Interviewer: The target is a carboxymuconolactone decarboxylase family protein from Hyphomonadaceae: MTRLAPLSLGEVDAETRRMITNAENLMGFVPNDALVMARNPGLTKAMWGLVAAVYGPGQVDSGLKRLVGEAASKAAGCFYCSAHAAHGAREQGVAKEKIDAVWSFEDSPLFSDPERAAINLAMKAGVVPNETTDEDFDRLRLHFSEDEIVEIVSVIAMFGFLNRWNTTLGTALEPVPLASVAGLTE

The starting binder is a nanobody: QVQLQESGGGLVQAGGSLRLSCTVSGRISDNSIMGWFRQAAGKGREFVAAMLWGGDTSYHTDSVKGRFTISKDSAKNTMYLQMNSLKPEDTAVYYCAHRDFSLGRKAGGYVDNWGQGTQVTVSS

Computed backbone of the complex, before any changes:
Amino acid sequence: MTRLAPLSLGEVDAETRRMITNAENLMGFVPNDALVMARNPGLTKAMWGLVAAVYGPGQVDSGLKRLVGEAASKAAGCFYCSAHAAHGAREQGVAKEKIDAVWSFEDSPLFSDPERAAINLAMKAGVVPNETTDEDFDRLRLHFSEDEIVEIVSVIAMFGFLNRWNTTLGTALEPVPLASVAGLTE
Amino acid sequence: QVQLQESGGGLVQAGGSLRLSCTVSGRISDNSIMGWFRQAAGKGREFVAAMLWGGDTSYHTDSVKGRFTISKDSAKNTMYLQMNSLKPEDTAVYYCAHRDFSLGRKAGGYVDNWGQGTQVTVSS
């Protein structure tokens, strides 16, 4: 199942440990994919820089970015990444009902037309081979500037890396994101 | 198609213990989440604990942490809830739940399945 064991924090060099501790403070748990990646400090630093750029200040709503990540990850078949993105959406204030309904994005009244366009792109881009079309971008342009479209695609591409990493390594899901996807709104 | 059957409920004195079982018929994927929920009279259904079927990951709500333990026996296709140090406020109907994740673009989201429930009554 898990193909490489996560390092303990004591096994990680000081700079990488600080980055992982910052992730723990922000997310509420220590991410296992970071603890596996930490065997390569340079890769971990580069990946953290990408995460900070993609999720940092921008024009696209931070909750929508997480829904895009969830959709791309589900389309790619990455349970680990989809659970993390769902948790991140909860932390950005997205209602659990909306997060749970992401597959119904076209029909559910919980989503706006801009959100539907972005989630549609994520679902089509998350599969291999890529299923996006010119019409999908015509749809996006109704709602988003070209700079905003770059932000949306950046989320999808970042999760492309993470989906492949975590699915290949069988990264073990942590308790906090498990709780986020377990149907806790009952 | 998954079907769930709870057992092990009953009447117990405060401070006592019970072990609930959930026997699962049908295929369970490694990415399935199994869980326990409870519903006290006149209240909504409340999360208790969950586990990932394909691994060792579990989560317990704060009100039961340290007292209740979710576990599984994969060979028997059975999930358990060990309930220790029971309190009158734990009195409820306990439901076993299964959430299957539909992965891939055409998979259609979550599929939730529920058991019939088993009564747990904790006397003062």

Where do they meet?

Designer: The site includes the target's helical F79, nearby K74 and D100, and a largely nonpolar stretch from L173 to L184. The binder's CDR1 touches F79, CDR2 lies along that stretch, and CDR3 reaches K74 and D100. Numbering is sequential along each chain, not an antibody scheme. All structures and binding effects here are computed rather than measured.

Interviewer: Is there any binding benefit from D100G/F101Y in the binder's CDR3?

Designer: Yes, a predicted benefit, so both changes stay. Binder position 100 makes no lasting contact either way. The ring at 101 still rests on target F79, trades V181 for K74, and now carries a hydroxyl capable of hydrogen bonding. Either change could be responsible.

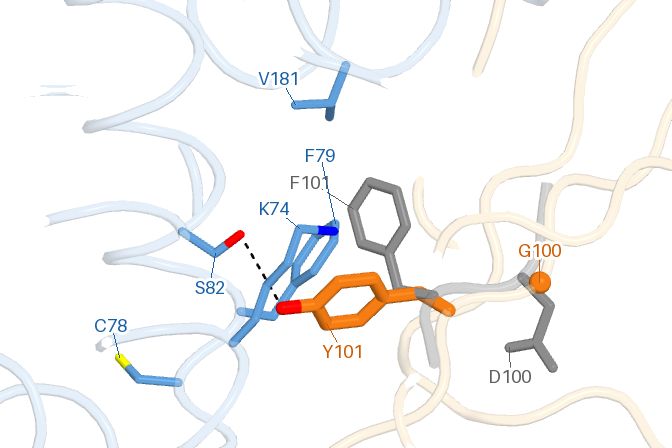
D100G/F101Y near target K74, F79, S82 and V181, with old side chains gray, new ones orange and target residues blue. Throughout, dashed lines are the polar contacts of just the one model drawn; the text follows the consensus of the predictions, so the two can differ.

Interviewer: Would the N31Y variant bind better or worse than the running best?

Designer: Better, by prediction, and it carries forward. This CDR1 position touches target F79 before and after, but an aromatic ring probably covers that phenylalanine better than a small amide does.

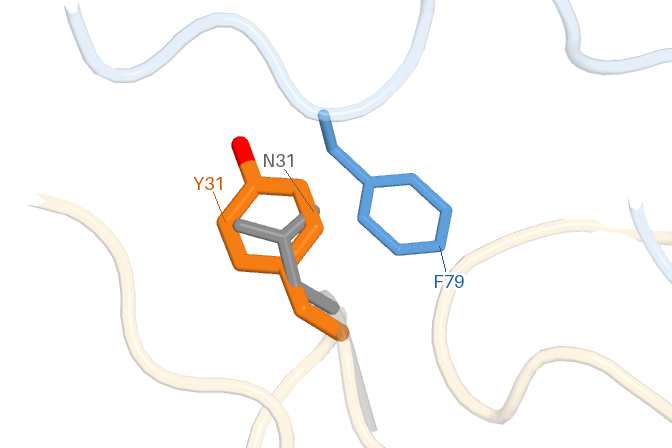
N31Y beside target F79.

Interviewer: Does S102W/L103Y make the binder less effective?

Designer: Yes, it is predicted to be less effective. In CDR3, S102 grazes target K74, whereas tryptophan finds no stable partner. L103 lies against target G77 and F79, and tyrosine keeps only G77. The added bulk seems to cost contact.

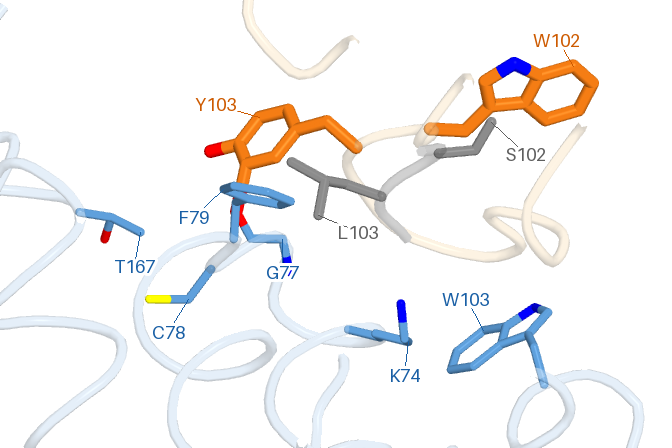
S102W/L103Y near target K74, G77, F79 and W103.

Interviewer: Is S58Y/R99N likely to hurt the interaction?

Designer: Yes, the predicted damage is large. CDR2 position 58 only brushes target P175 and L178 with either residue. CDR3's R99 forms a salt bridge with target D100 and a hydrogen bond to the V181 backbone, and the short, neutral asparagine loses both. That is the likelier cause.

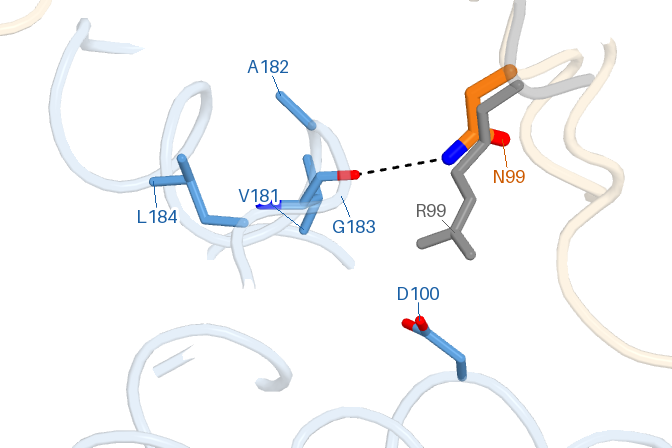
R99N near target D100 and V181.

Interviewer: Is the binder improved by Y101F/D112P?

Designer: It appears not; predicted binding worsens. In the running best, Y101 hydrogen-bonds to target S82. Phenylalanine keeps the packing but cannot make that bond. Proline at 112, also in CDR3, gives up contact with target L184, so either loss may matter.

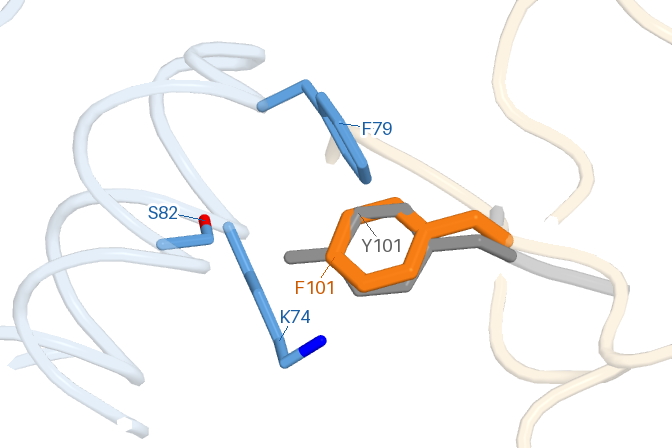
Y101F beside target K74, F79 and S82.

Interviewer: Is T57A/R99Y an upgrade over the running best?

Designer: No, it is a large predicted downgrade. Alanine in CDR2 loses T57's hydrogen bond to the target's L173 backbone and most of its packing. Tyrosine at 99 bonds to the target's G183 backbone but cannot replace the salt bridge. The binder shifts, and its Y31 leaves target F79.

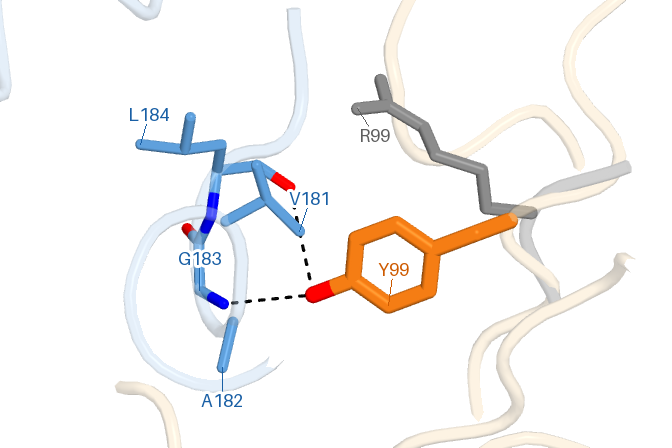
R99Y near target V181 through L184, with the old binder laid onto the new pose.

Interviewer: Any benefit from Y101L/S102V?

Designer: None; it is a predicted liability. Leucine still touches target F79 but loses K74 and the S82 hydrogen bond, while valine lacks even serine's light contact with K74. Nonpolar side chains may be a poor match for these polar neighbours.

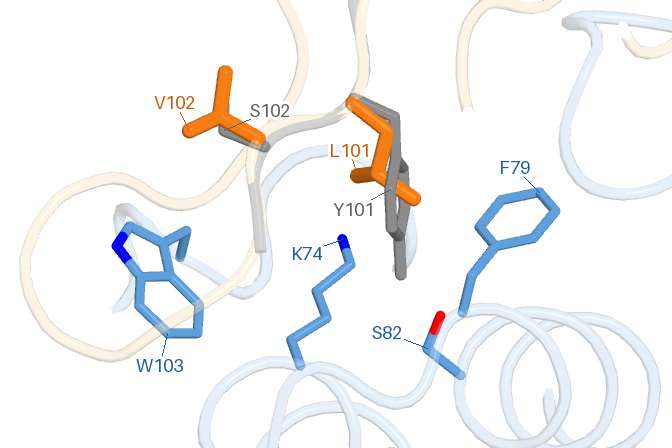
Y101L/S102V near target K74, F79, S82 and W103.

Interviewer: Would R99M/G108M bind better or worse than the running best?

Designer: Far worse, by prediction. No reliable bound arrangement emerges, so the new contacts are unknown. Methionine cannot supply R99's charge for target D100, and it adds bulk at 108, where the CDR3 glycine skims target W103. The arginine is again the main suspect.

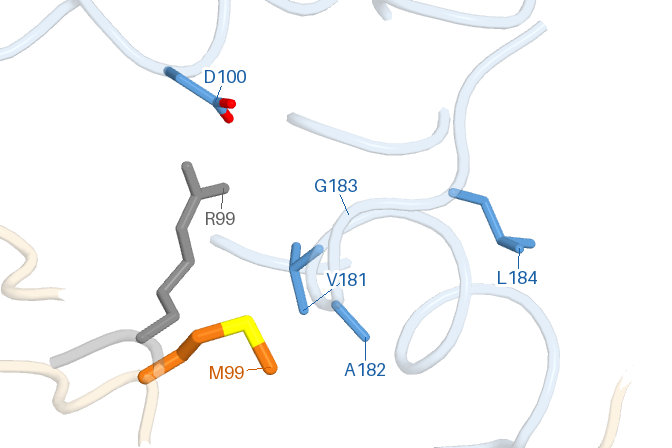
R99M near target D100 and V181.

Interviewer: Does Y101K/Y110V make the binder less effective?

Designer: Yes, it is expected to be much less effective, and again the binder cannot be placed with confidence. The changes remove Y101's ring from target F79 and CDR3's Y110 ring from target D100. A lysine at 101 might also be repelled by target K74.

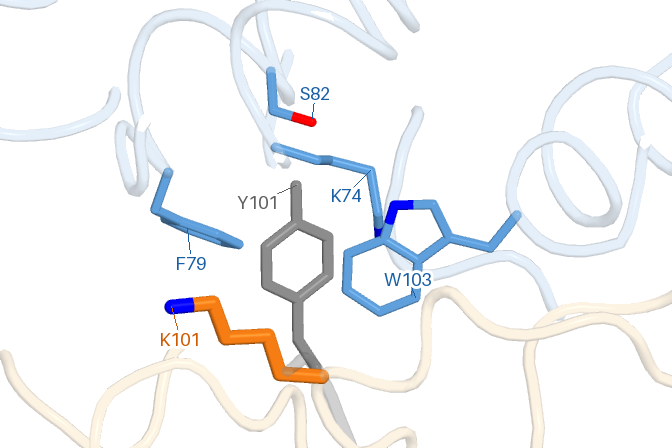
Y101K near target K74, F79 and S82, with the variant laid onto the earlier design's pose.

Interviewer: Is Y110N/V111T likely to hurt the interaction?

Designer: No, it is predicted to help, and both changes join the running best. Asparagine only grazes target K74 and D100, and position 111 has no persistent contact either way. However, the binder's Y101 and the backbone of its S102 now hydrogen-bond to target K74, so the gain may come from CDR3 settling differently. The ring at 110 looks dispensable, which points to Y101K in the previous step.

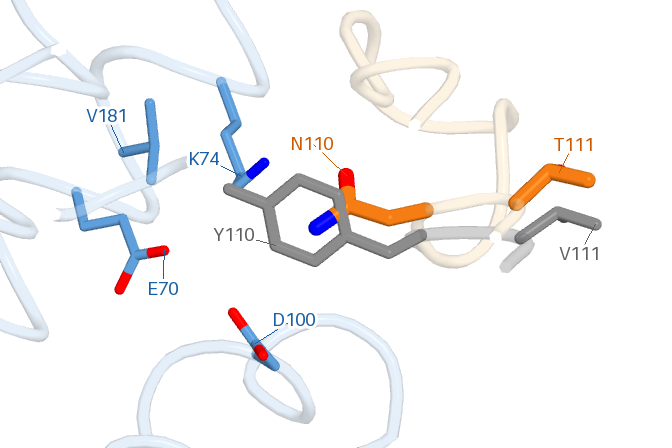
Y110N/V111T near target E70, K74, D100 and V181.

Interviewer: Is the binder improved by R99K/Y101F?

Designer: It appears not; modelled binding worsens greatly. Lysine keeps the salt bridge to target D100 but loses the bond to the V181 backbone. Phenylalanine stays on target F79 but loses the bonds to K74 and S82. Keeping just the charge and the ring is apparently not enough.

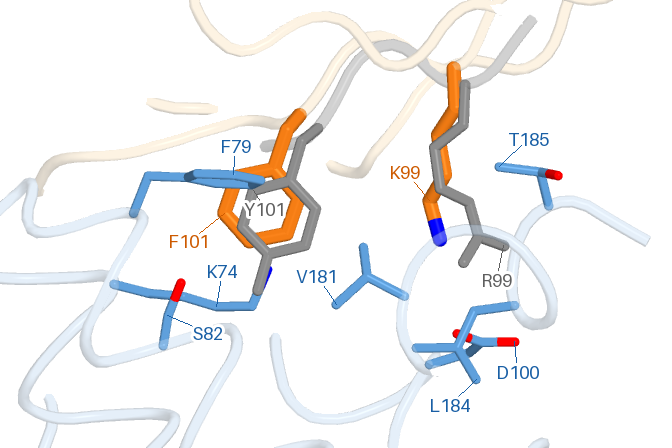
R99K/Y101F near target K74, F79, S82, D100 and V181.

Interviewer: Is G108K an upgrade?

Designer: No, it is predicted to be a sideways move, so glycine stays. Its backbone hydrogen bond to target W103 fades to a light touch, while the binder's L103 picks up target K74. Position 108 seems able to take a long side chain, which strengthens the case against R99M earlier.

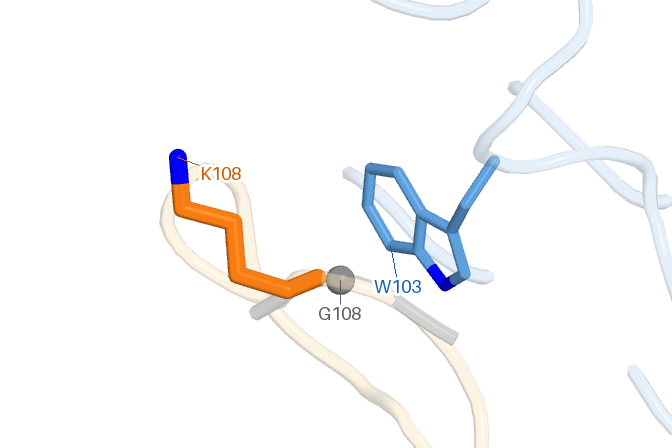
G108K beside target W103.

Interviewer: Any benefit from S58A/R105P?

Designer: Yes, the prediction shows one, and both are kept. Position 58 remains at the fringe of target P175 and L178. Proline at 105 retains contact with target V127 but gives up arginine's salt bridge to E131. The contacts don't explain the gain, though proline may stiffen CDR3 in a useful shape.

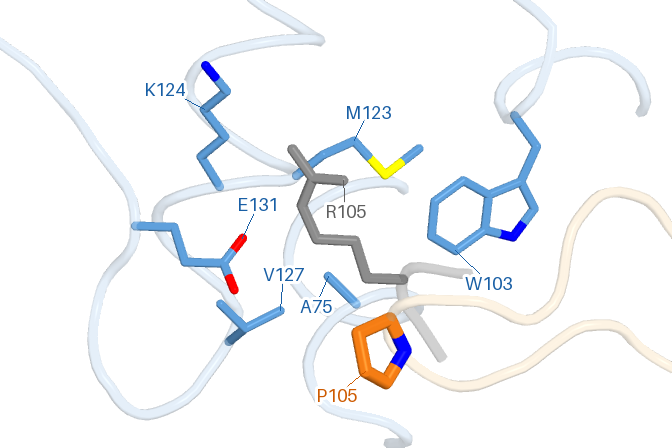
R105P near target K124, V127 and E131.

Interviewer: Would Y31F/P105G bind better or worse than the running best?

Designer: Worse, as modelled. The ring at 31 stays on target F79. Glycine leaves target V127 and forms a backbone hydrogen bond with A75, and the binder's K106 gains contacts, but its Y101 loses the bonds to target K74 and S82. A looser loop could explain that, although Y31F may contribute.

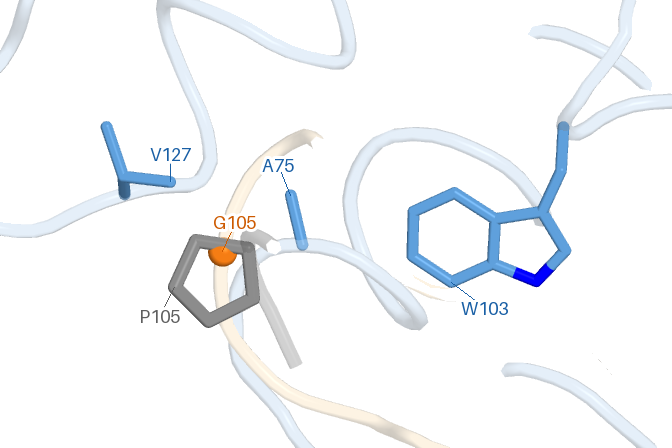
P105G near target A75, W103 and V127.

Interviewer: Does Y59I make the binder less effective?

Designer: Yes, less effective by prediction. Isoleucine keeps this CDR2 position's contacts with target P175 and A179 and adds L178, while the binder's framework F47 loses A179. A flat ring may fit this helix surface better than a branched chain.

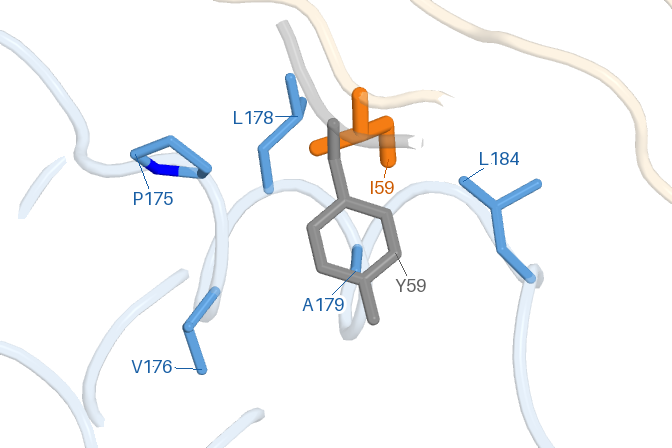
Y59I near target P175, L178 and A179.

Interviewer: Which design comes out best overall?

Designer: The one carrying N31Y/S58A/D100G/F101Y/R105P/Y110N/V111T, which has a confidently modelled interface and is predicted to bind far better than the start.

Its sequence is: QVQLQESGGGLVQAGGSLRLSCTVSGRISDYSIMGWFRQAAGKGREFVAAMLWGGDTAYHTDSVKGRFTISKDSAKNTMYLQMNSLKPEDTAVYYCAHRGYSLGPKAGGNTDNWGQGTQVTVSS

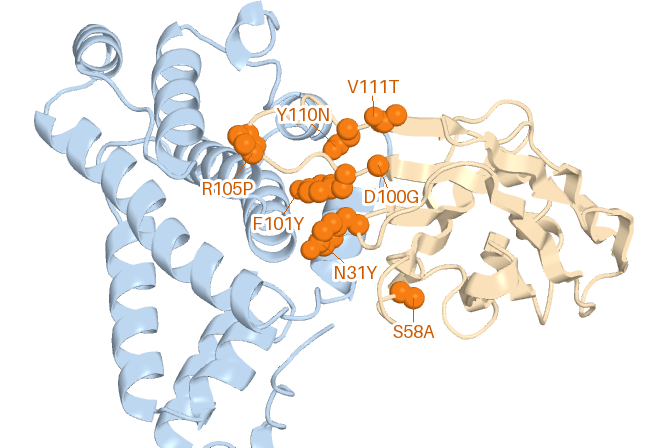
The final complex, with the target pale blue, the binder pale orange and side chains that differ from the start as orange spheres.

Interviewer: What does this target want from a binder?

Designer: The predictions favor surrounding target F79 with aromatic and aliphatic side chains: the binder's Y31, I33, L52, Y101 and L103. They favor arginine at 99, reaching both target D100 and the backbone at V181 and G183, and tyrosine at 101, hydrogen-bonding to target K74 and S82. Every variant replacing R99 or Y101 fares worse, though each carries a second change.

Along the target's L173 to L184 stretch, the favored design keeps T57 for a backbone hydrogen bond and Y59 for packing, with framework F37, F47 and W114 adding nonpolar cover. In CDR3, it has a small polar residue at 102, proline at 105 and asparagine at 110. The predictions argue against large rings at 102 and 103 together, isoleucine at 59, and changes that gain peripheral contacts while disturbing the hydrogen bonds of R99 and Y101.